Client: The target is a carrier domain-containing protein from Amycolatopsis.

Target sequence: MSHGEHAPADRQDLDGLVIGIWRDVLSGPVGPDDDFFALGGDSIKAGQIVARLRKQARTGLSLAEFLAEVSTPRELAALVRARAV

Starting binder: SEKRERALKRALFILNFVEKEGLPKNKDERKAMASRIKERAEQIGGPDIIESSAEVERFLEVLIELQ

Structure prediction before any mutation:
């Protein structure tokens, strides 16, 4: 057990969190480099992912940014990290 | 990709409507707004943007959750 603060380890948990959210929303297997739209993603599912991610990772990511910039879970996690200060 | 462009166009169309009118405050307003958005989409572009008012209503629910 590390200290009560998990700041560095929280970044590694983010990839798993993102993949878990995608699996739940897309109702199927999701790997870290799978393409959102190839998995059957659409604007509604994108919004559902963003909504959950905002709550669980406390990020300010917008739906428009997701649709314009994100293809894979790895890319989403990287984008969320880039926005965290 | 074509799917990304389509998803983005749809999202921006609905978001533009919400920007002008505000988010619906209850279930009845949500259904009414979804119907108006669907009717407008039919007027300007037809099926390429919006397939049903139920689809729009689900998207509005997502936007409310994103508040």
């Amino acid at each position: 057990m590390s200290h009560g603060e998990h700041a560095p380890a929280d970044r590694q948990d983010l990839d798993g969190l993102v993949i878990g959210i995608w699996r739940d929303v897309l109702s199927g297997p999701v790997g870290p480099d799978d393409d959102f739209f190839a998995l059957g993603g659409d604007s509604i599912k994108a919004g559902q992912i963003v909504a959950r991610l905002r709550k669980q990772a406390r990020t300010g990511l917008s739906l428009a940014e997701f649709l314009a910039e994100v293809s894979t879970p790895r890319e989403l996690a990287a984008l969320v990290r880039a926005r965290a200060v | 990709s074509e799917k990304r462009e389509r998803a983005l166009k749809r999202a921006l169309f609905i978001l533009n409507f919400v920007e002008k009118e505000g988010l619906p405050k209850n279930k009845d307003e949500r259904k009414a707004m979804a119907s108006r958005i669907k009717e407008r989409a039919e007027q300007i572009g037809g099926p390429d943007i919006i397939e049903s008012s139920a689809e729009v209503e689900r998207f509005l629910e997502v936007l409310i959750e994103l508040q």

Consultant: The structures and binding outcomes discussed here are all computed predictions, not measurements.

Client: What does Arg4Tyr/Phe59Met do to the binder? Arg4 rests on target Phe37 and hydrogen-bonds to Ser71 and the Leu67 and Val70 backbones, while Phe59 lies against target Ser43 and Leu63.

Consultant: Predicted affinity is far lower, and no reliable binding arrangement emerges. Tyrosine probably cannot reproduce arginine's hydrogen bonds, though either replacement could be responsible. The starting design remains the baseline.

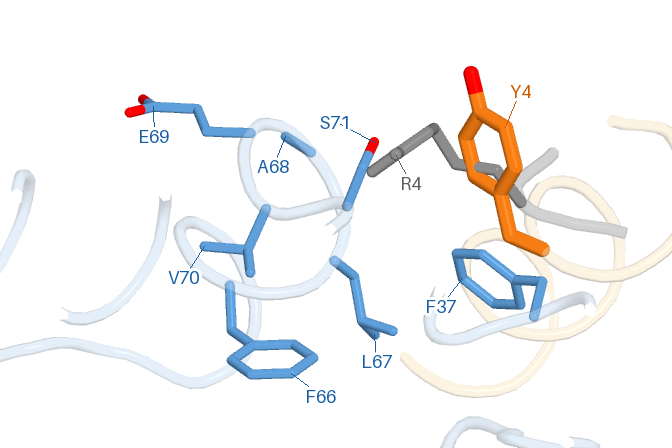
Arg4Tyr is overlaid on the earlier pose, with the old side chain gray, the new one orange and target residues, including Phe37, Leu67, Val70 and Ser71, blue. Each close-up shows one of several predicted models, with close polar atoms joined by dashes; only those that persist from model to model count as bonds in the text.

Client: And Leu66Met, in helix 3? Leu66 touches target Val50, Ala51, Arg54 and Leu63, with a backbone hydrogen bond to Arg54.

Consultant: This candidate is predicted to bind more tightly and becomes the baseline. Met66 keeps the hydrogen bond and meets target Gly47, Val50, Ala51 and Leu63, while binder Val62 gains target Gln48. The longer, flexible side chain may settle better into this largely nonpolar patch.

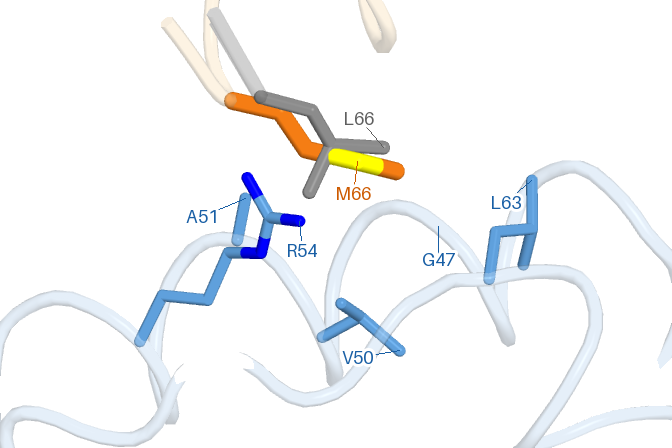
Leu66Met is shown with target Gly47, Val50, Ala51, Arg54 and Leu63.

Client: What about Leu12Trp/Glu55Trp/Val62Asn? Leu12 grazes target Ala64, Glu55 grazes target Ile44, and Val62 sits against target Gly47 and Gln48.

Consultant: The combination is predicted to be severely damaging, leaving no dependable model of the complex. A polar asparagine in valine's place, or crowding by the tryptophans, could explain it.

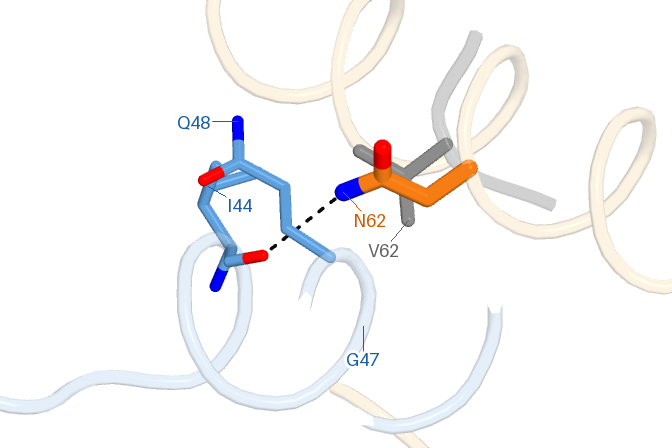
Val62Asn appears beside target Ile44, Gly47 and Gln48.

Client: How does Leu8Glu fare? Leu8, in helix 1, leans on target Leu67 and Ala68.

Consultant: It is predicted to bind far more weakly. Glu8 retains target Ala68 but loses Leu67, suggesting that a carboxylate is a poor partner for this hydrophobic surface.

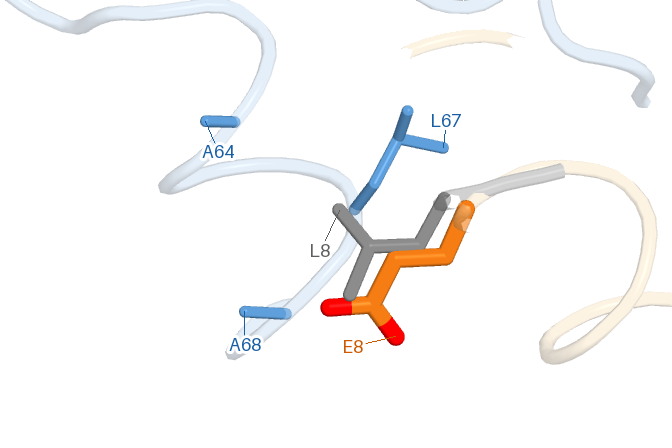
Leu8Glu is shown with target Ala64, Leu67 and Ala68.

Client: And Met66Glu, replacing the methionine that covers target Gly47, Val50, Ala51 and Leu63?

Consultant: Predicted affinity is much lower. Glu66 touches only target Ala51 and Arg54, and the backbone hydrogen bond disappears. Any attraction to the arginine apparently cannot repay the lost nonpolar packing.

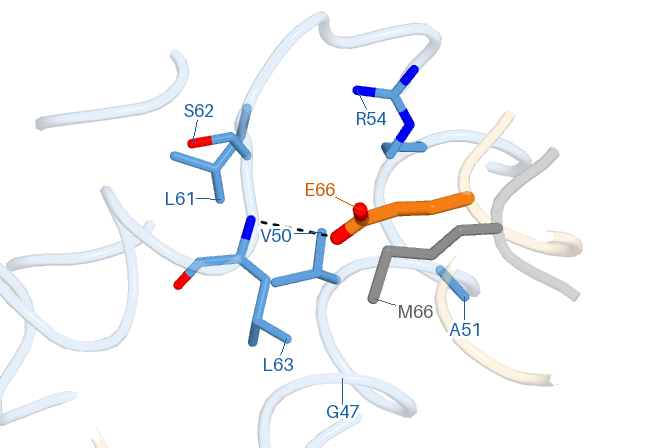
Met66Glu appears among target Gly47, Val50, Ala51, Arg54 and Leu63.

Client: What of Lys3Arg/Arg4Asn/Ala7Leu? All three original residues touch target Phe37, and Arg4 also hydrogen-bonds to target Leu67, Val70 and Ser71.

Consultant: This is predicted to be highly damaging, and the binder's placement becomes uncertain. Asparagine may be too short for arginine's bonds and leucine too large for alanine's space, but this candidate cannot separate the effects.

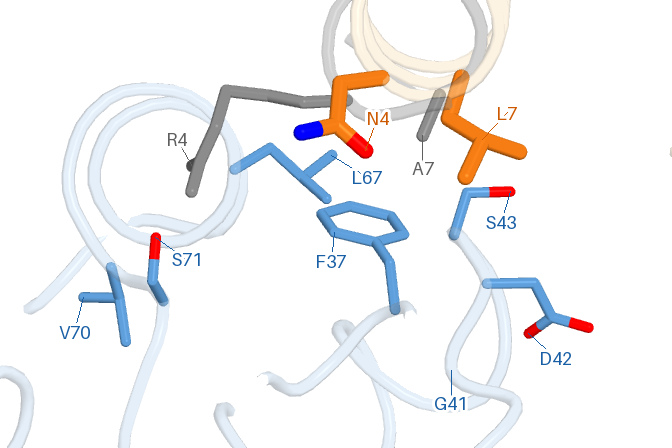
Arg4Asn/Ala7Leu is overlaid on the earlier pose near target Phe37, Ser43, Leu67, Val70 and Ser71.

Client: What happens with Glu39Lys/Arg40Lys? Both sit in helix 2, without lasting target contact.

Consultant: Predicted affinity is essentially unchanged, so the baseline stays. Neither lysine engages the target, which probably explains why even a charge reversal matters little.

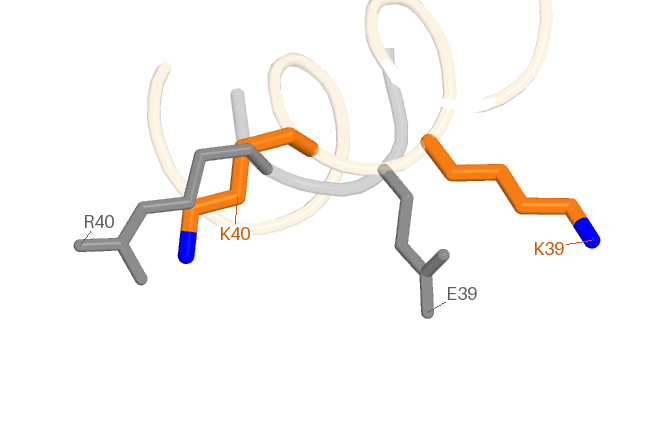
Glu39Lys/Arg40Lys is shown with no target residue near enough to draw.

Client: And Arg10Ser/Glu65Met? In this baseline, Arg10 hydrogen-bonds to target Ser43, and Glu65 brushes target Ala51 and Lys55.

Consultant: The pair is predicted to bind more weakly. Ser10 only skims target Ser43, and Met65 only skims target Lys55. The cost may come from the lost hydrogen bond or from removing a negative charge near that lysine, which forms a salt bridge with Glu65 in the starting design.

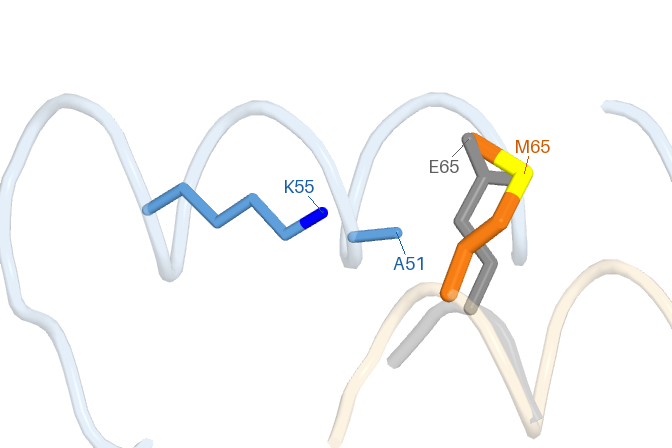
Glu65Met appears beside target Ala51 and Lys55.

Client: What does Ala7Leu do alone, where alanine lies against target Phe37?

Consultant: Predicted affinity is far lower. Leu7 still touches Phe37, but binder Met66 loses target Gly47 and Leu63. Extra bulk in helix 1 may shift the binder enough to loosen helix 3's packing.

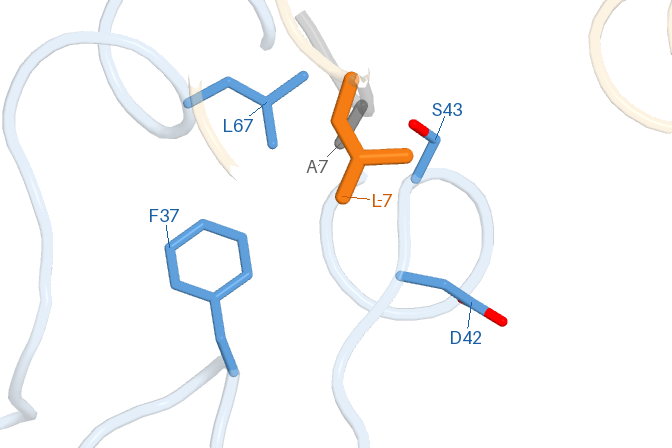
Ala7Leu is shown with target Phe37, Asp42, Ser43 and Leu67.

Client: How about Ala7Asp/Leu8Phe/Arg58Glu? On the target, Ala7 meets Phe37, Leu8 meets Leu67 and Ala68, and Arg58 meets Ile44.

Consultant: It is predicted to bind much more weakly. Asp7 trades target Phe37 for Asp42 and hydrogen bonds with Ser43, Phe8 keeps only target Leu67, and Glu58 stays on target Ile44. Binder Phe59 gains that isoleucine, while Met66 loses target Gly47. Placing an acid beside target Asp42 may be costly, though the three effects are entangled.

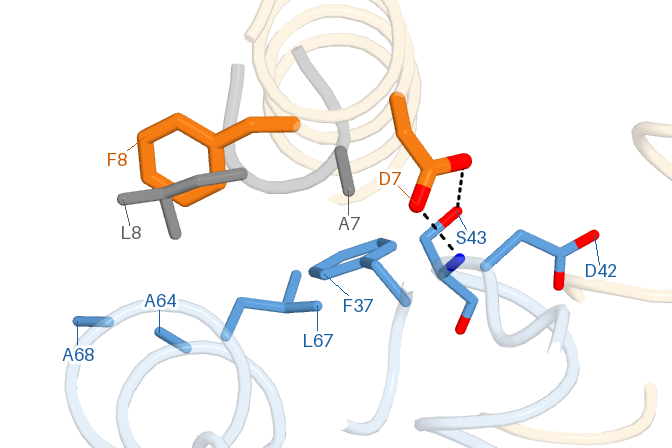
Ala7Asp/Leu8Phe appears near target Phe37, Asp42, Ser43, Leu67 and Ala68.

Client: And Phe59Tyr, adding a hydroxyl to the ring that contacts target Ser43 and Leu63?

Consultant: That replacement is predicted to be very damaging. Tyr59 keeps both partners, while binder Met66 loses target Gly47. The contacts hardly explain so large an effect; perhaps the hydroxyl lacks room.

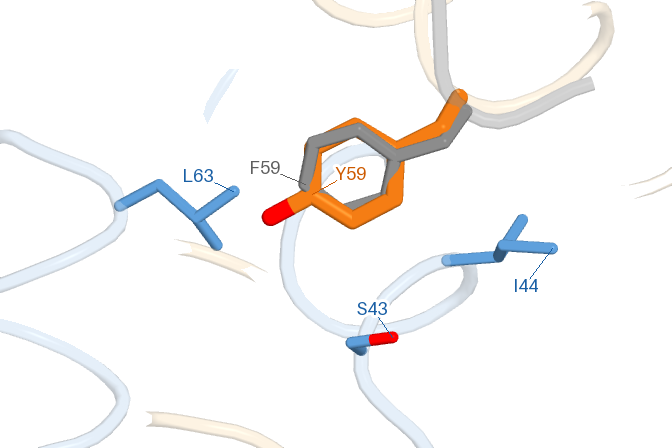
Phe59Tyr is shown with target Ser43, Ile44 and Leu63.

Client: What about Met33Gln/Glu55Phe? Met33, in helix 2, has no stable target contact, and Glu55, in helix 3, just reaches target Ile44.

Consultant: Predicted affinity is higher, and both replacements enter the baseline. Phe55 rests on target Ile44, as Phe59 now does, while Gln33 stays uninvolved. Covering the isoleucine with a nonpolar ring is a plausible reason, although neither replacement is assessed alone.

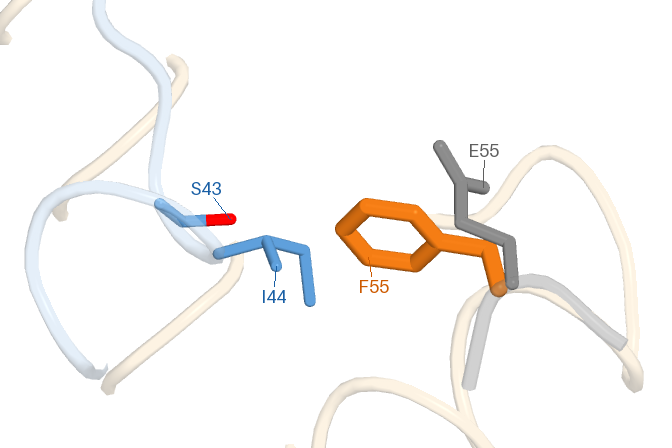
Glu55Phe appears beside target Ser43 and Ile44.

Client: And Leu8Glu/Leu12Phe? Leu8 covers target Leu67 and Ala68, and Leu12 lightly touches target Ala64.

Consultant: This candidate is predicted to bind far more weakly. Yet Glu8 keeps both partners and hydrogen-bonds to the target's Ala68 backbone, Phe12 settles on target Ala64, and binder Arg4 adds packing against target Leu67. Those contacts do not explain the loss. Stripping water from glutamate might, in keeping with Leu8Glu alone.

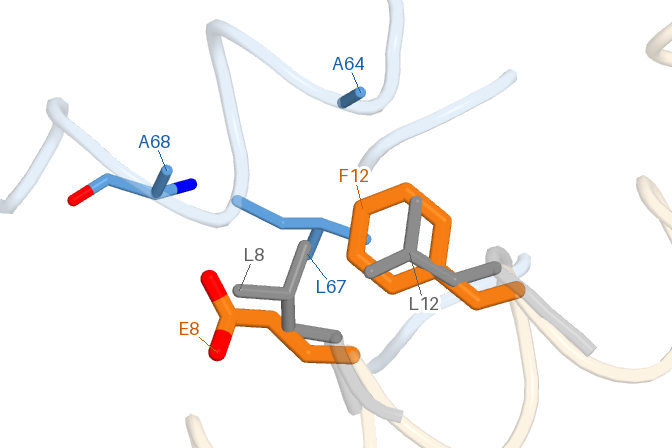
Leu8Glu/Leu12Phe is shown with target Ala64, Leu67 and Ala68.

Client: What comes of Glu51Asp/Ala54Glu/Phe59Leu? Glu51, in a loop, and Ala54, in helix 3, lack persistent target contacts, while Phe59 touches target Ser43, Ile44 and Leu63.

Consultant: The set is predicted to be advantageous and becomes the baseline. Leu59 keeps target Ser43 and Ile44 but releases Leu63. That serine also gains packing from binder Phe55 and a backbone hydrogen bond with binder Ala7. A smaller residue at 59 may allow a closer fit, but the other replacements could contribute.

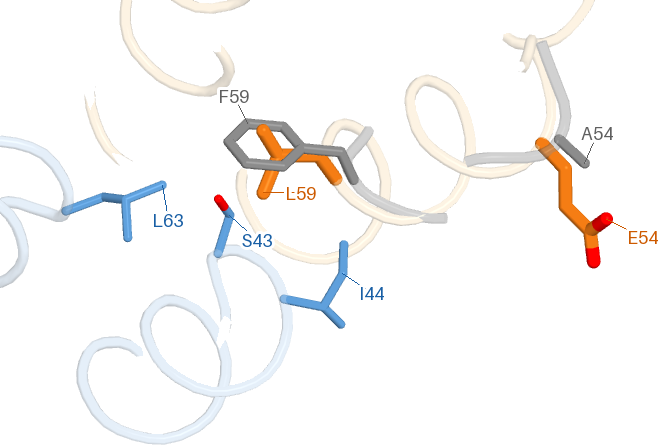
Ala54Glu/Phe59Leu appears with target Ser43, Ile44 and Leu63.

Client: And Arg10Gln? In the current baseline, Arg10 has no consistent target partner.

Consultant: It is predicted to be tolerated, with no clear gain, and is not kept. Gln10 hydrogen-bonds to target Ser43, but binder Phe55 loses that serine and Ala7 exchanges its bond to it for simple packing. These changes may cancel out.

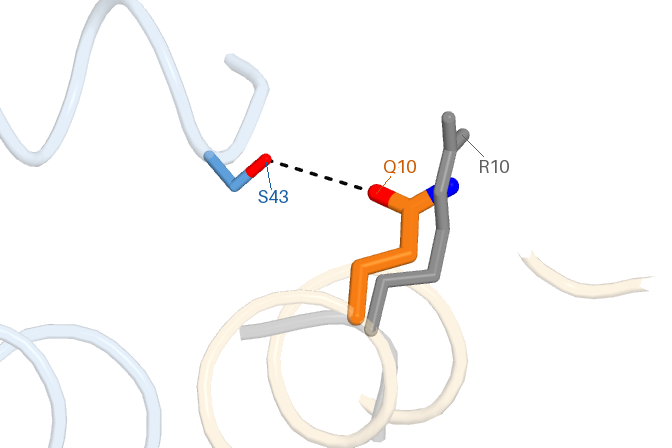
Arg10Gln is shown beside target Ser43.

Client: How does Ala7Pro/Leu12Ile/Leu63Val compare? Ala7 contacts target Phe37 and Ser43, Leu12 grazes target Ala64, and binder Leu63 grazes the target's own Leu63.

Consultant: Predicted affinity is much lower. Pro7 keeps target Phe37 but loses the Ser43 hydrogen bond, Ile12 remains marginal, and Val63 holds no contact. Proline may distort helix 1, though its effect is not isolated.

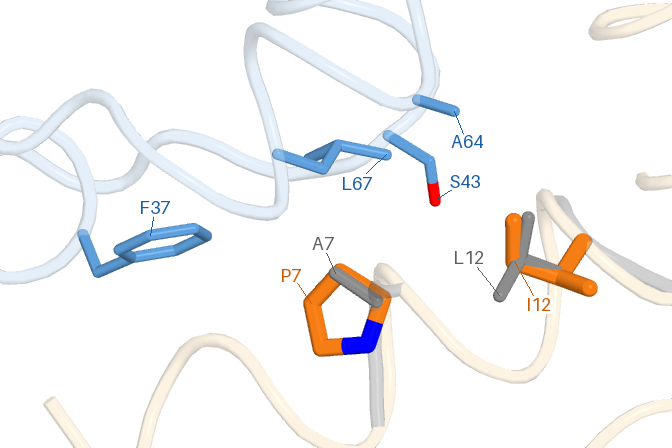
Ala7Pro/Leu12Ile appears near target Phe37, Ser43, Ala64 and Leu67.

Client: What about Arg4Glu/Ala7Pro/Ala11Val? Arg4 and Ala7 share target Phe37 and make their hydrogen bonds, while Ala11 skims target Ser43, Leu63 and Leu67.

Consultant: It is predicted to bind far more weakly. Val11 presses against target Leu63 and Leu67, but Glu4 and Pro7 keep only their packing on target Phe37, which binder Lys3 loses. The missing hydrogen bonds and repulsion between Glu4 and nearby target Asp35 are likely contributors.

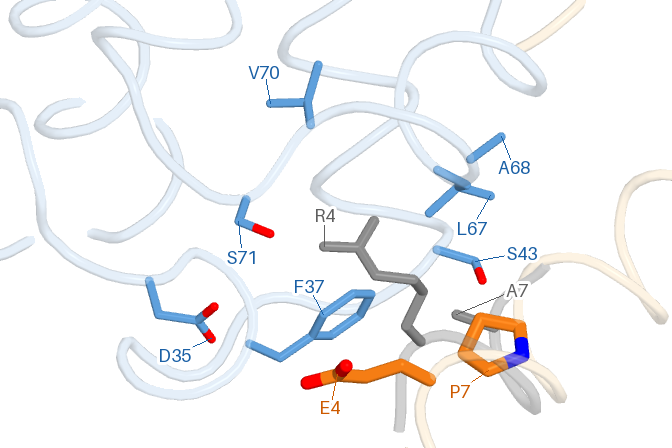
Arg4Glu/Ala7Pro is shown with target Asp35, Phe37, Ser43, Leu67, Val70 and Ser71.

Client: And Lys3Arg/Ile44Val? Lys3 lies on target Phe37, and the binder's Ile44, in helix 2, makes no regular target contact.

Consultant: Predicted affinity is about the same, so the baseline stands. Arg3 keeps target Phe37 and adds a hydrogen bond to its backbone, while Val44 stays uninvolved. The new bond may merely replace one with water.

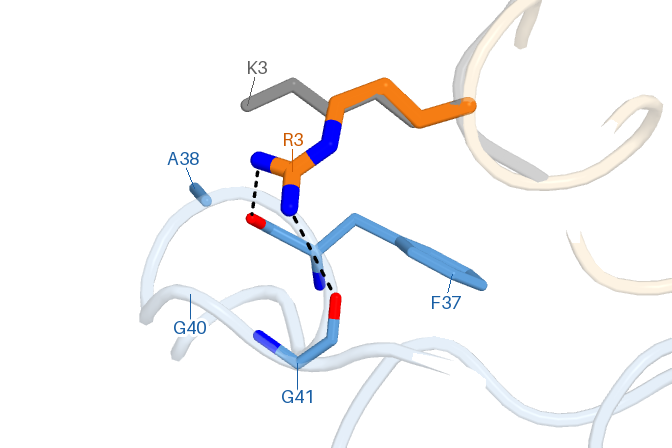
Lys3Arg appears beside target Phe37, Ala38, Gly40 and Gly41.

Client: What does Arg58Val/Glu65Tyr do? Arg58 rests on target Ile44, and Glu65 brushes target Ala51 and Lys55.

Consultant: Predicted affinity is lower. Val58 keeps target Ile44, and Tyr65 lies against target Ala51 and Lys55, with a backbone hydrogen bond to the lysine. However, binder Met66 loses target Leu63 and its bond to Arg54, so the new contacts may come at a neighbour's expense.

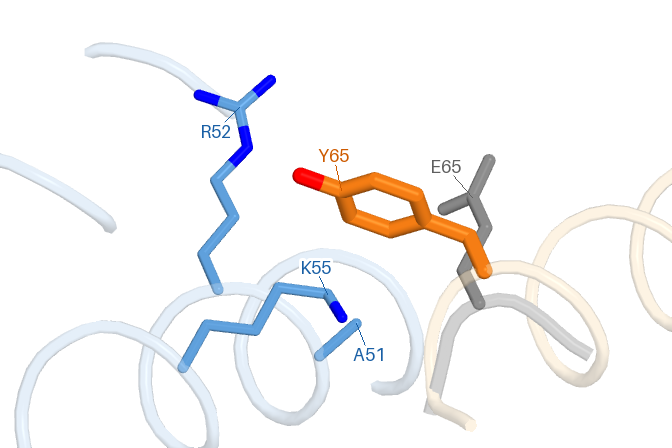
Glu65Tyr is shown with target Ala51, Arg52 and Lys55.

Client: Which design is best overall?

Consultant: The one carrying Met33Gln/Glu51Asp/Ala54Glu/Glu55Phe/Phe59Leu/Leu66Met. Its predicted affinity is far higher than the starting design's, and its interface is modelled with confidence.

Final binder: SEKRERALKRALFILNFVEKEGLPKNKDERKAQASRIKERAEQIGGPDIIDSSEFVERLLEVLIEMQ

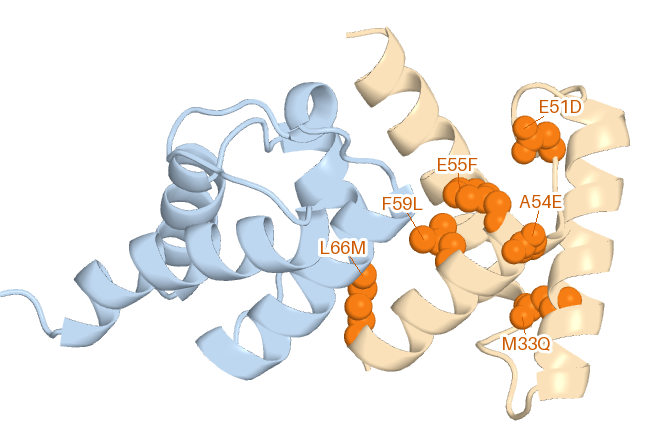
The final complex shows the target in pale blue and the binder in pale orange, with side chains that differ from the start as orange spheres.

Client: So what does this target want from a binder?

Consultant: The predictions favor largely nonpolar packing from helices 1 and 3, supported by hydrogen bonds. In helix 1, that means lysine or arginine at 3 and a small alanine at 7 against target Phe37, arginine at 4 bonding to target Leu67, Val70 and Ser71, and leucine at 8 over target Leu67 and Ala68.

In helix 3, they favor a flexible, nonpolar methionine at 66 on target Gly47, Val50, Ala51 and Leu63. Binder Phe55, Arg58 and Leu59 gather around target Ile44, and binder Val62 covers target Gly47, though these preferences, like that for Arg4, rest on combined replacements.

They disfavor glutamate at binder positions 8 and 66, bulk at 7 and tyrosine at 59, and probably proline at 7 or the loss of Arg4. Added contacts alone are a poor guide, especially when they loosen Met66.